The target is a DUF4178 domain-containing protein from Bacillales.

Target sequence: MGLFDIFFKKKEKKTVQPRRDVFSLQINDIVTYDLEDYLVIGKLGYSDSGYKWIAYHLKGDKKNIWLAVEQDDELELGIYERIPTQITDVKDRLDINGIRYYLEEHGFARITEVVGQAGAVVGQQVEYWDFESDDEEHYLSVEKWGSDLEISYGYPISLKEISWLAGS

Starting minibinder sequence: DSGLSPAQREANALTMQRLLAVEEVKLRALIASGALSPEEQQEALDALRVAQITARIQVPDARRAIEEERRRQQ

Folding the sequences together gives this model.
Amino acid sequence: MGLFDIFFKKKEKKTVQPRRDVFSLQINDIVTYDLEDYLVIGKLGYSDSGYKWIAYHLKGDKKNIWLAVEQDDELELGIYERIPTQITDVKDRLDINGIRYYLEEHGFARITEVVGQAGAVVGQQVEYWDFESDDEEHYLSVEKWGSDLEISYGYPISLKEISWLAGS
Amino acid sequence: DSGLSPAQREANALTMQRLLAVEEVKLRALIASGALSPEEQQEALDALRVAQITARIQVPDARRAIEEERRRQQ
Repeated sequence: MGLFDIFFKKKEKKTVQPRRDVFSLQINDIVTYDLEDYLVIGKLGYSDSGYKWIAYHLKGDKKNIWLAVEQDDELELGIYERIPTQITDVKDRLDINGIRYYLEEHGFARITEVVGQAGAVVGQQVEYWDFESDDEEHYLSVEKWGSDLEISYGYPISLKEISWLAGS
Repeated sequence: DSGLSPAQREANALTMQRLLAVEEVKLRALIASGALSPEEQQEALDALRVAQITARIQVPDARRAIEEERRRQQ
């Protein structure tokens, strides 16, 4: 790969490349958060009764994380990391890793978009539970995918804490 | 990409890192010559940075997969 290949390939693709925002990140884009660079390797779109959100799967040098994006009254962003499933039953109150969580929302979402995420299918239904600690600094997300229960620890961030570069 | 062994992925990523280091030197020389508009300069620098980050992320990922294969084969 030579310099002209890098430059000319970008020019060829530029003809149909809209400006990126946090709702339109694509596979192979770079997201920078907390002084670490992450490669977008997946995207899931969710919908539940008029609420819509996106989860981007981000691969980094040290770990993988998820960036969750929702536009409600305000733009809401969260960072999540998968943690080992420690429960078989989802109750209104959970104590995980020394933090007490209270159930804020429980529902069923339809998957509206899948890119780069094995095992997920558009149209699939996922049961979800969103928890918060009393001080709202700690999130816990529980999702049931078929018979599999997945738990993630998360926290809120602001848009100014992330930046991105469009990939190929 | 898909279908490559972890060792092949590591080798490809390391090779790409070396090639991109050469491309960076060439790009900086081209910028210094004044041959690029400001827009062309920024686009080329962004493309180079994306490629460099992508290759960098692949190395530790591939190395973890190599180590896991070794453990399963002992």

Every structure and every effect on binding described here is a computational prediction, not a measurement.

Q: Binder Lys26 has no stable contact with the target, while binder Val50 rests against target Ile30 and Leu165. Is the target predicted to be bound less tightly after Lys26→Arg and Val50→Leu?

A: Yes, much less tightly, and the starting design remains the parent sequence. The variant cannot be placed reliably on the target, so its contacts are unknown, and neither swap can be blamed individually.

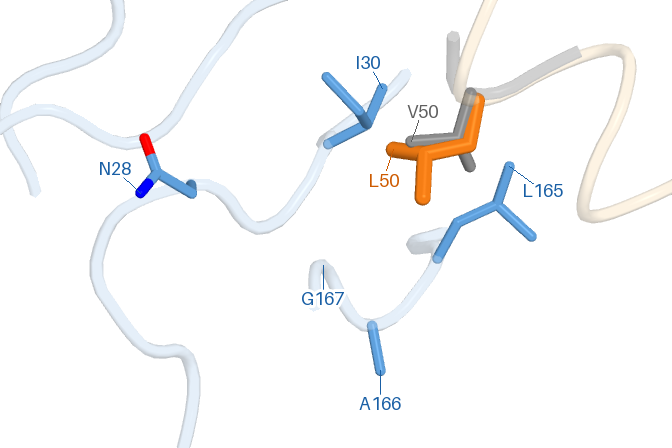
Val50→Leu is shown with the old side chain gray, the new one orange, and target residues including Ile30 and Leu165 blue. Throughout, dashed lines are the polar contacts of just the one model drawn; a bond that most other predictions lack is treated as absent in the text.

Q: Binder Arg56, in the second helix, forms salt bridges with target Asp37 and Asp61. Does the modelled Arg56→Met variant still hold onto the target as well as before?

A: No, it is predicted to hold on far less well, and the swap is dropped. No dependable binding arrangement emerges, probably because uncharged methionine cannot pair with those carboxylates.

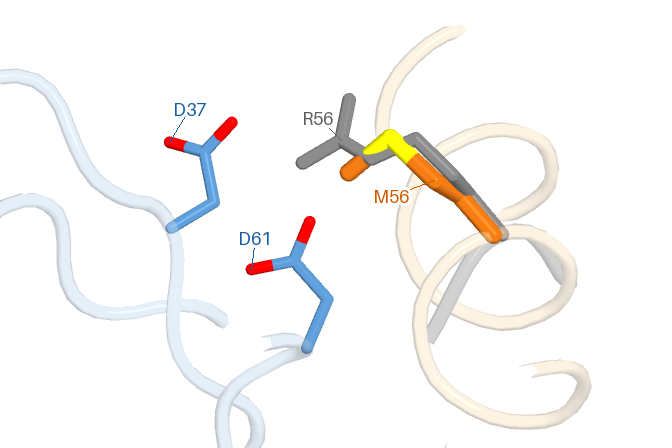
Arg56→Met is shown with target Asp37 and Asp61.

Q: Should Lys26→Arg, at a binder position without a steady partner, and Arg56→Glu, replacing the link to target Asp37 and Asp61, go into an affinity-maturation round together?

A: No; the pair is predicted to undermine binding severely, and the binder's placement is uncertain. Glutamate would plausibly repel the aspartates, which fits the methionine result, though this variant does not separate its two swaps.

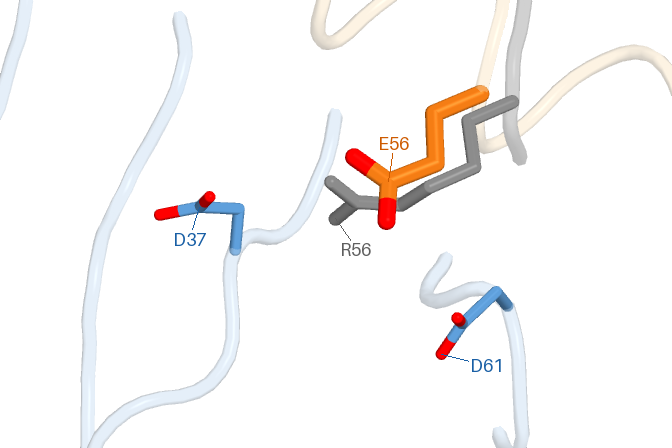
Arg56→Glu appears beside target Asp37 and Asp61.

Q: Binder Val22, in the first helix, makes no lasting target contact. Does Val22→Ile weaken or strengthen predicted binding?

A: Neither; it is about steady, and the parent sequence stays. Isoleucine also lacks a regular partner, so its extra carbon seems to add little.

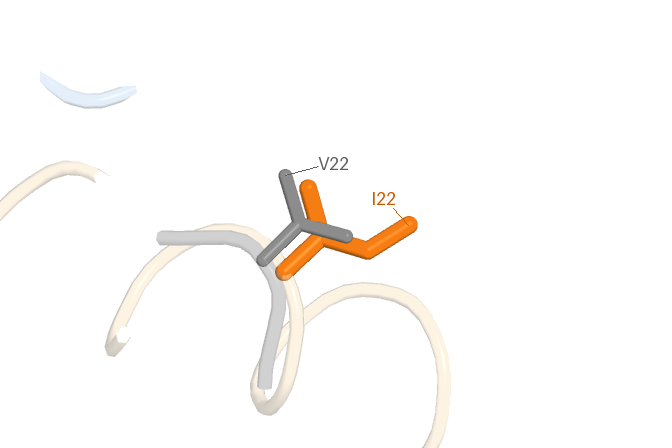
Val22→Ile is shown, with no target residue near enough to draw.

Q: Binder Arg49 forms a salt bridge with target Asp37 and lies against target Leu165, while binder Arg64 only grazes target Asp61. Suppose someone swaps in Arg49→Phe and Arg64→Lys. Is that an upgrade for predicted binding?

A: No, a downgrade, and neither swap is kept. The complex is too uncertain to read contacts from. Losing the charge at position 49 is a plausible cause, but the lysine may contribute.

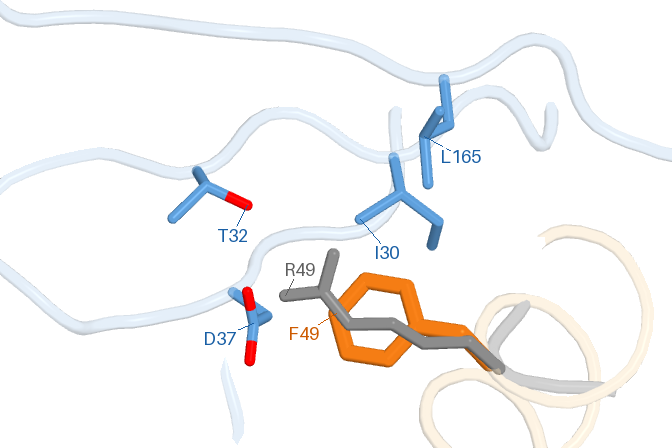
Arg49→Phe is shown with target Ile30, Thr32, Asp37 and Leu165.

Q: Binder Ala44 touches target Phe7, and binder Asp61 lies against target Lys59 in a salt bridge. Is Ala44→Phe with Asp61→Phe a neutral change as far as computed binding goes?

A: No, it is detrimental, so the parent sequence stands. The variant has no convincing position on the target. Crowding at position 44, the loss of the charge pair, or both could be responsible.

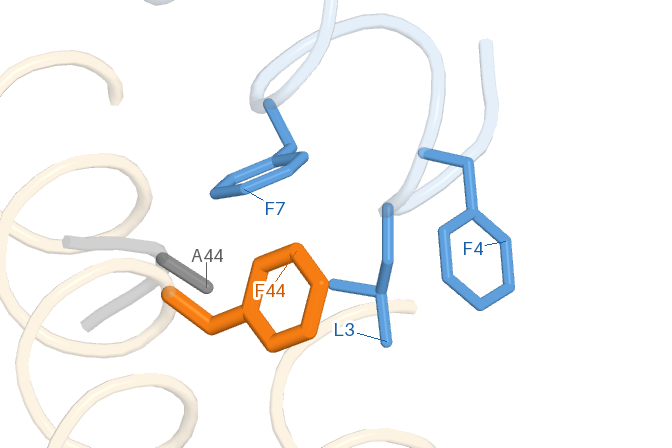
Ala44→Phe is shown with target Leu3, Phe4 and Phe7.

Q: Binder Pro60, in the second helix, sits against target Asp61. Is the target expected to be bound less tightly after Pro60→Asn?

A: No, the prediction is for much tighter binding, and this variant becomes the parent sequence. Asn60 keeps the contact with target Asp61 and adds a hydrogen bond to it. Binder Arg56 now also nestles against that aspartate, and binder Arg64 hydrogen-bonds to the backbone of target Gly60. The gain likely reflects an amide that can donate hydrogen bonds, as proline cannot. Removing proline may also relax the helix and help its neighbours reach the target loop.

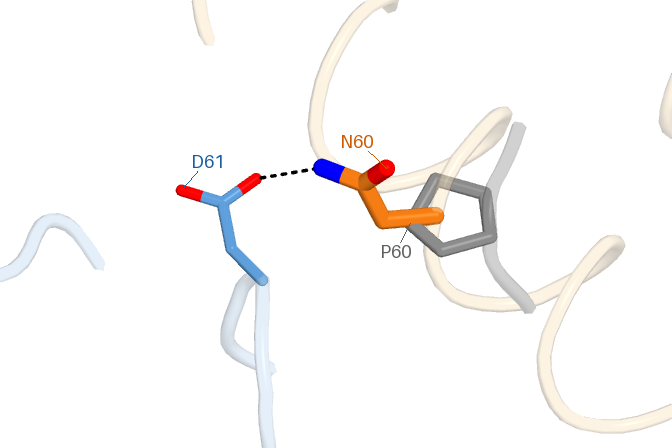
Pro60→Asn appears beside target Asp61.

Q: Binder Val22 has no consistent target contact in the new parent sequence. Does the Val22→Ile variant still hold onto the target as well in the model?

A: Yes, about as well by prediction, and the swap is not adopted. Ile22 likewise gains no partner, which probably explains the lack of effect.

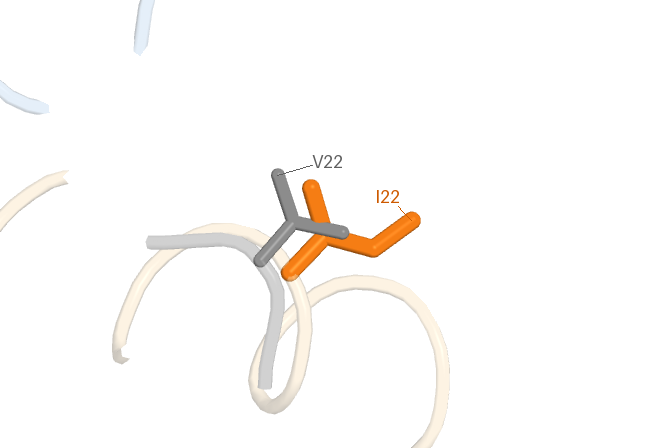
Val22→Ile is shown without target residues, as none lies close by.

Q: Binder Asp61 both touches and pairs its charge with target Lys59. Should Asp61→Ile go into an affinity-maturation round?

A: No; it is predicted to undermine binding badly. No trustworthy bound structure results, presumably because a hydrocarbon side chain cannot replace the salt bridge.

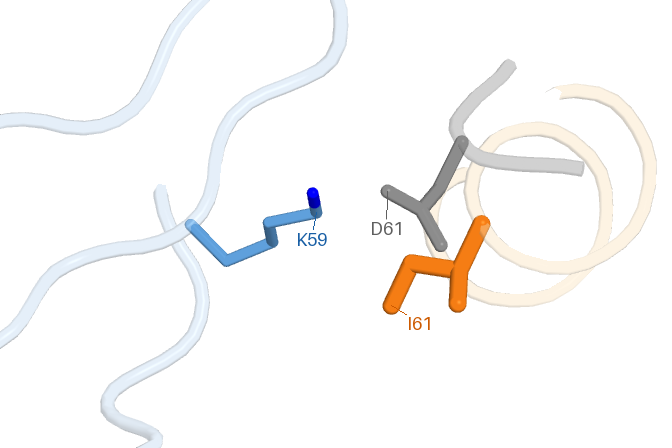
Binder Asp61→Ile is shown with target Lys59.

Q: Neither Val22 nor Val25, in the binder's first helix, keeps a contact with the target. Does combining Val22→Ile and Val25→Asp weaken or strengthen predicted binding?

A: It strengthens it, and both swaps join Asn60 in the parent sequence. Neither new residue engages the target steadily, so contacts do not explain the gain. Val22→Ile alone changes little in the same background, which points to Asp25, acting either by itself or with Ile22.

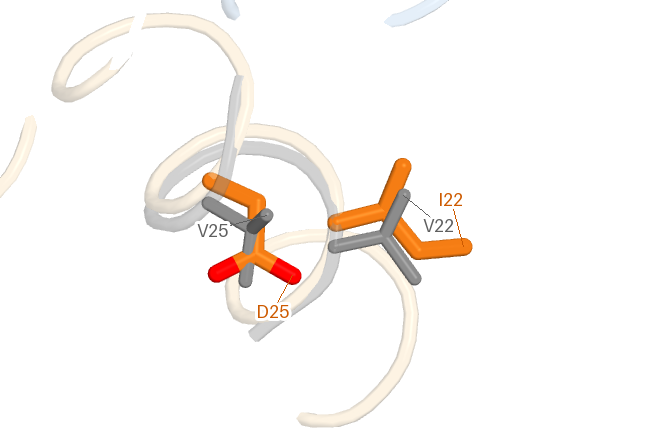
Val22→Ile and Val25→Asp are shown, with no target residue in drawing range.

Q: Binder Gln73, near the end of the second helix, has no regular target partner. Suppose someone swaps in Gln73→Arg. Is that an upgrade for computed binding?

A: No, more of a wash, and Gln73 stays. Arginine finds no lasting partner either, so its charge apparently goes unused.

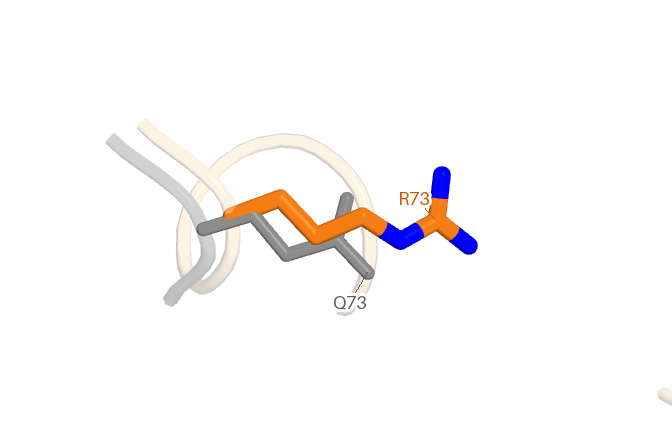
Gln73→Arg is shown, with no target residue close enough to include.

Q: With Ile22 and Asp25 in place, binder Asp61 still lies against target Lys59 in a salt bridge. Is Asp61→Ile a neutral change for predicted binding here?

A: No, it is highly detrimental and is discarded. Ile61 still touches target Lys59, but the salt bridge is gone. Binder Arg56 also loses its packing against target Asp61, and binder Ile57 its contacts with target Leu39 and Lys59. The charge pair therefore seems to help seat this whole stretch of helix.

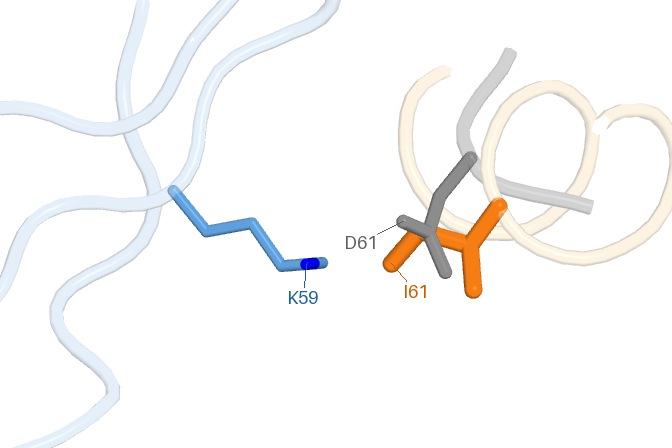
Binder Asp61→Ile appears beside target Lys59.

Q: Binder Leu36, in the loop between the helices, leans on target Phe8, and binder Val50 meets target Ile30 and Leu165. Is the target predicted to be bound less tightly after Leu36→Ile and Val50→Leu?

A: Yes, less tightly, so the parent sequence is unchanged. Ile36 loses hold of target Phe8, while Leu50 keeps valine's contacts and also reaches target Gly167. Binder Ile57 picks up target Asp37, but binder Arg49 comes off target Leu165. The lost packing may outweigh the new contacts, though either swap could be at fault.

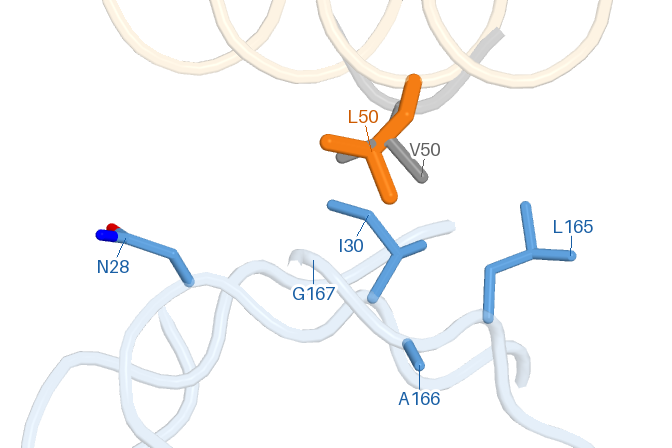
Val50→Leu is shown with target residues including Ile30, Leu165 and Gly167.

Q: Binder Gln42, in the second helix, makes no persistent target contact. Does the modelled Gln42→Arg variant still hold onto the target as well as before?

A: Yes, it is predicted to hold about as well, and the swap is left out. Arg42 forms no stable contact, which likely accounts for the small effect.

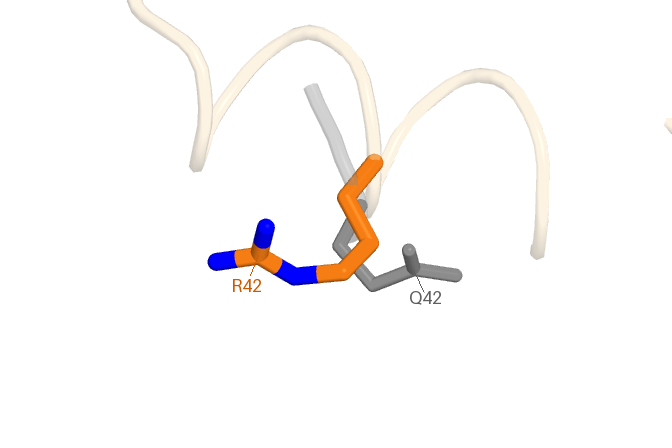
Gln42→Arg is shown, with no target residue near enough to appear.

Q: Binder Ile57 is tucked against target Tyr38, Leu39, Lys59 and Gly60. Should Ile57→Glu go into an affinity-maturation round?

A: No; predicted binding falls sharply, and Ile57 stays. Where the variant would sit is unclear. A likely reason is that glutamate gives up nonpolar packing and puts a charge where it would have to shed water.

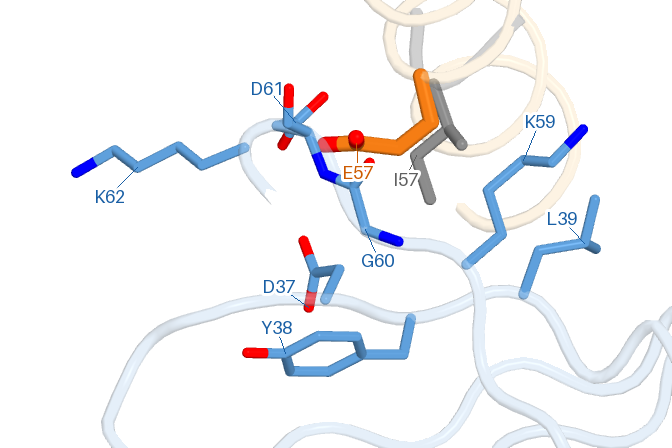
Ile57→Glu is laid onto the parent sequence's pose, with target residues including Tyr38, Leu39, Lys59 and Gly60.

The best design overall carries Val22→Ile, Val25→Asp and Pro60→Asn. It is predicted to bind far better than the starting design, with a confidently modelled interface.

Final sequence: DSGLSPAQREANALTMQRLLAIEEDKLRALIASGALSPEEQQEALDALRVAQITARIQVNDARRAIEEERRRQQ

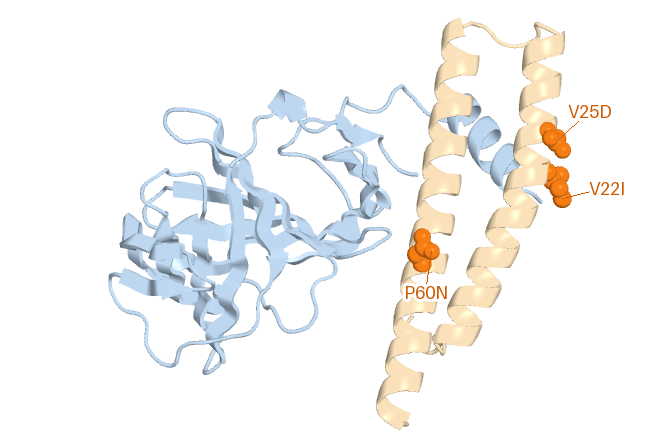
The final complex has the target in pale blue and the binder in pale orange, with side chains that differ from the start as orange spheres.

The predictions favor a binder whose second helix matches the target's charges: positive Arg56 for target Asp37 and Asp61, and negative binder Asp61 for target Lys59. At binder position 60 they prefer hydrogen-bonding asparagine to proline, with binder Arg64 reaching the backbone of the same target loop.

The favored design also offers nonpolar surfaces. Binder Val50, Ile53 and Ile57 cover the target strands around Ile30, Leu39 and Leu165, with binder Arg49 alongside. Binder Met16, Leu27, Leu30, Leu36 and Ala44 meet the target helix at Leu3, Phe4 and Phe8, though most of these positions go untested. Ile22 with Asp25 helps for reasons the contacts do not reveal.

The predictions argue against removing the charge at binder position 56 or 61, or adding a negative one at 57. Leucine at 50, isoleucine at 36 and phenylalanine at 44 or 49 are suspect, but appear only alongside other swaps. Arginine at 42 or 73 brings no predicted benefit.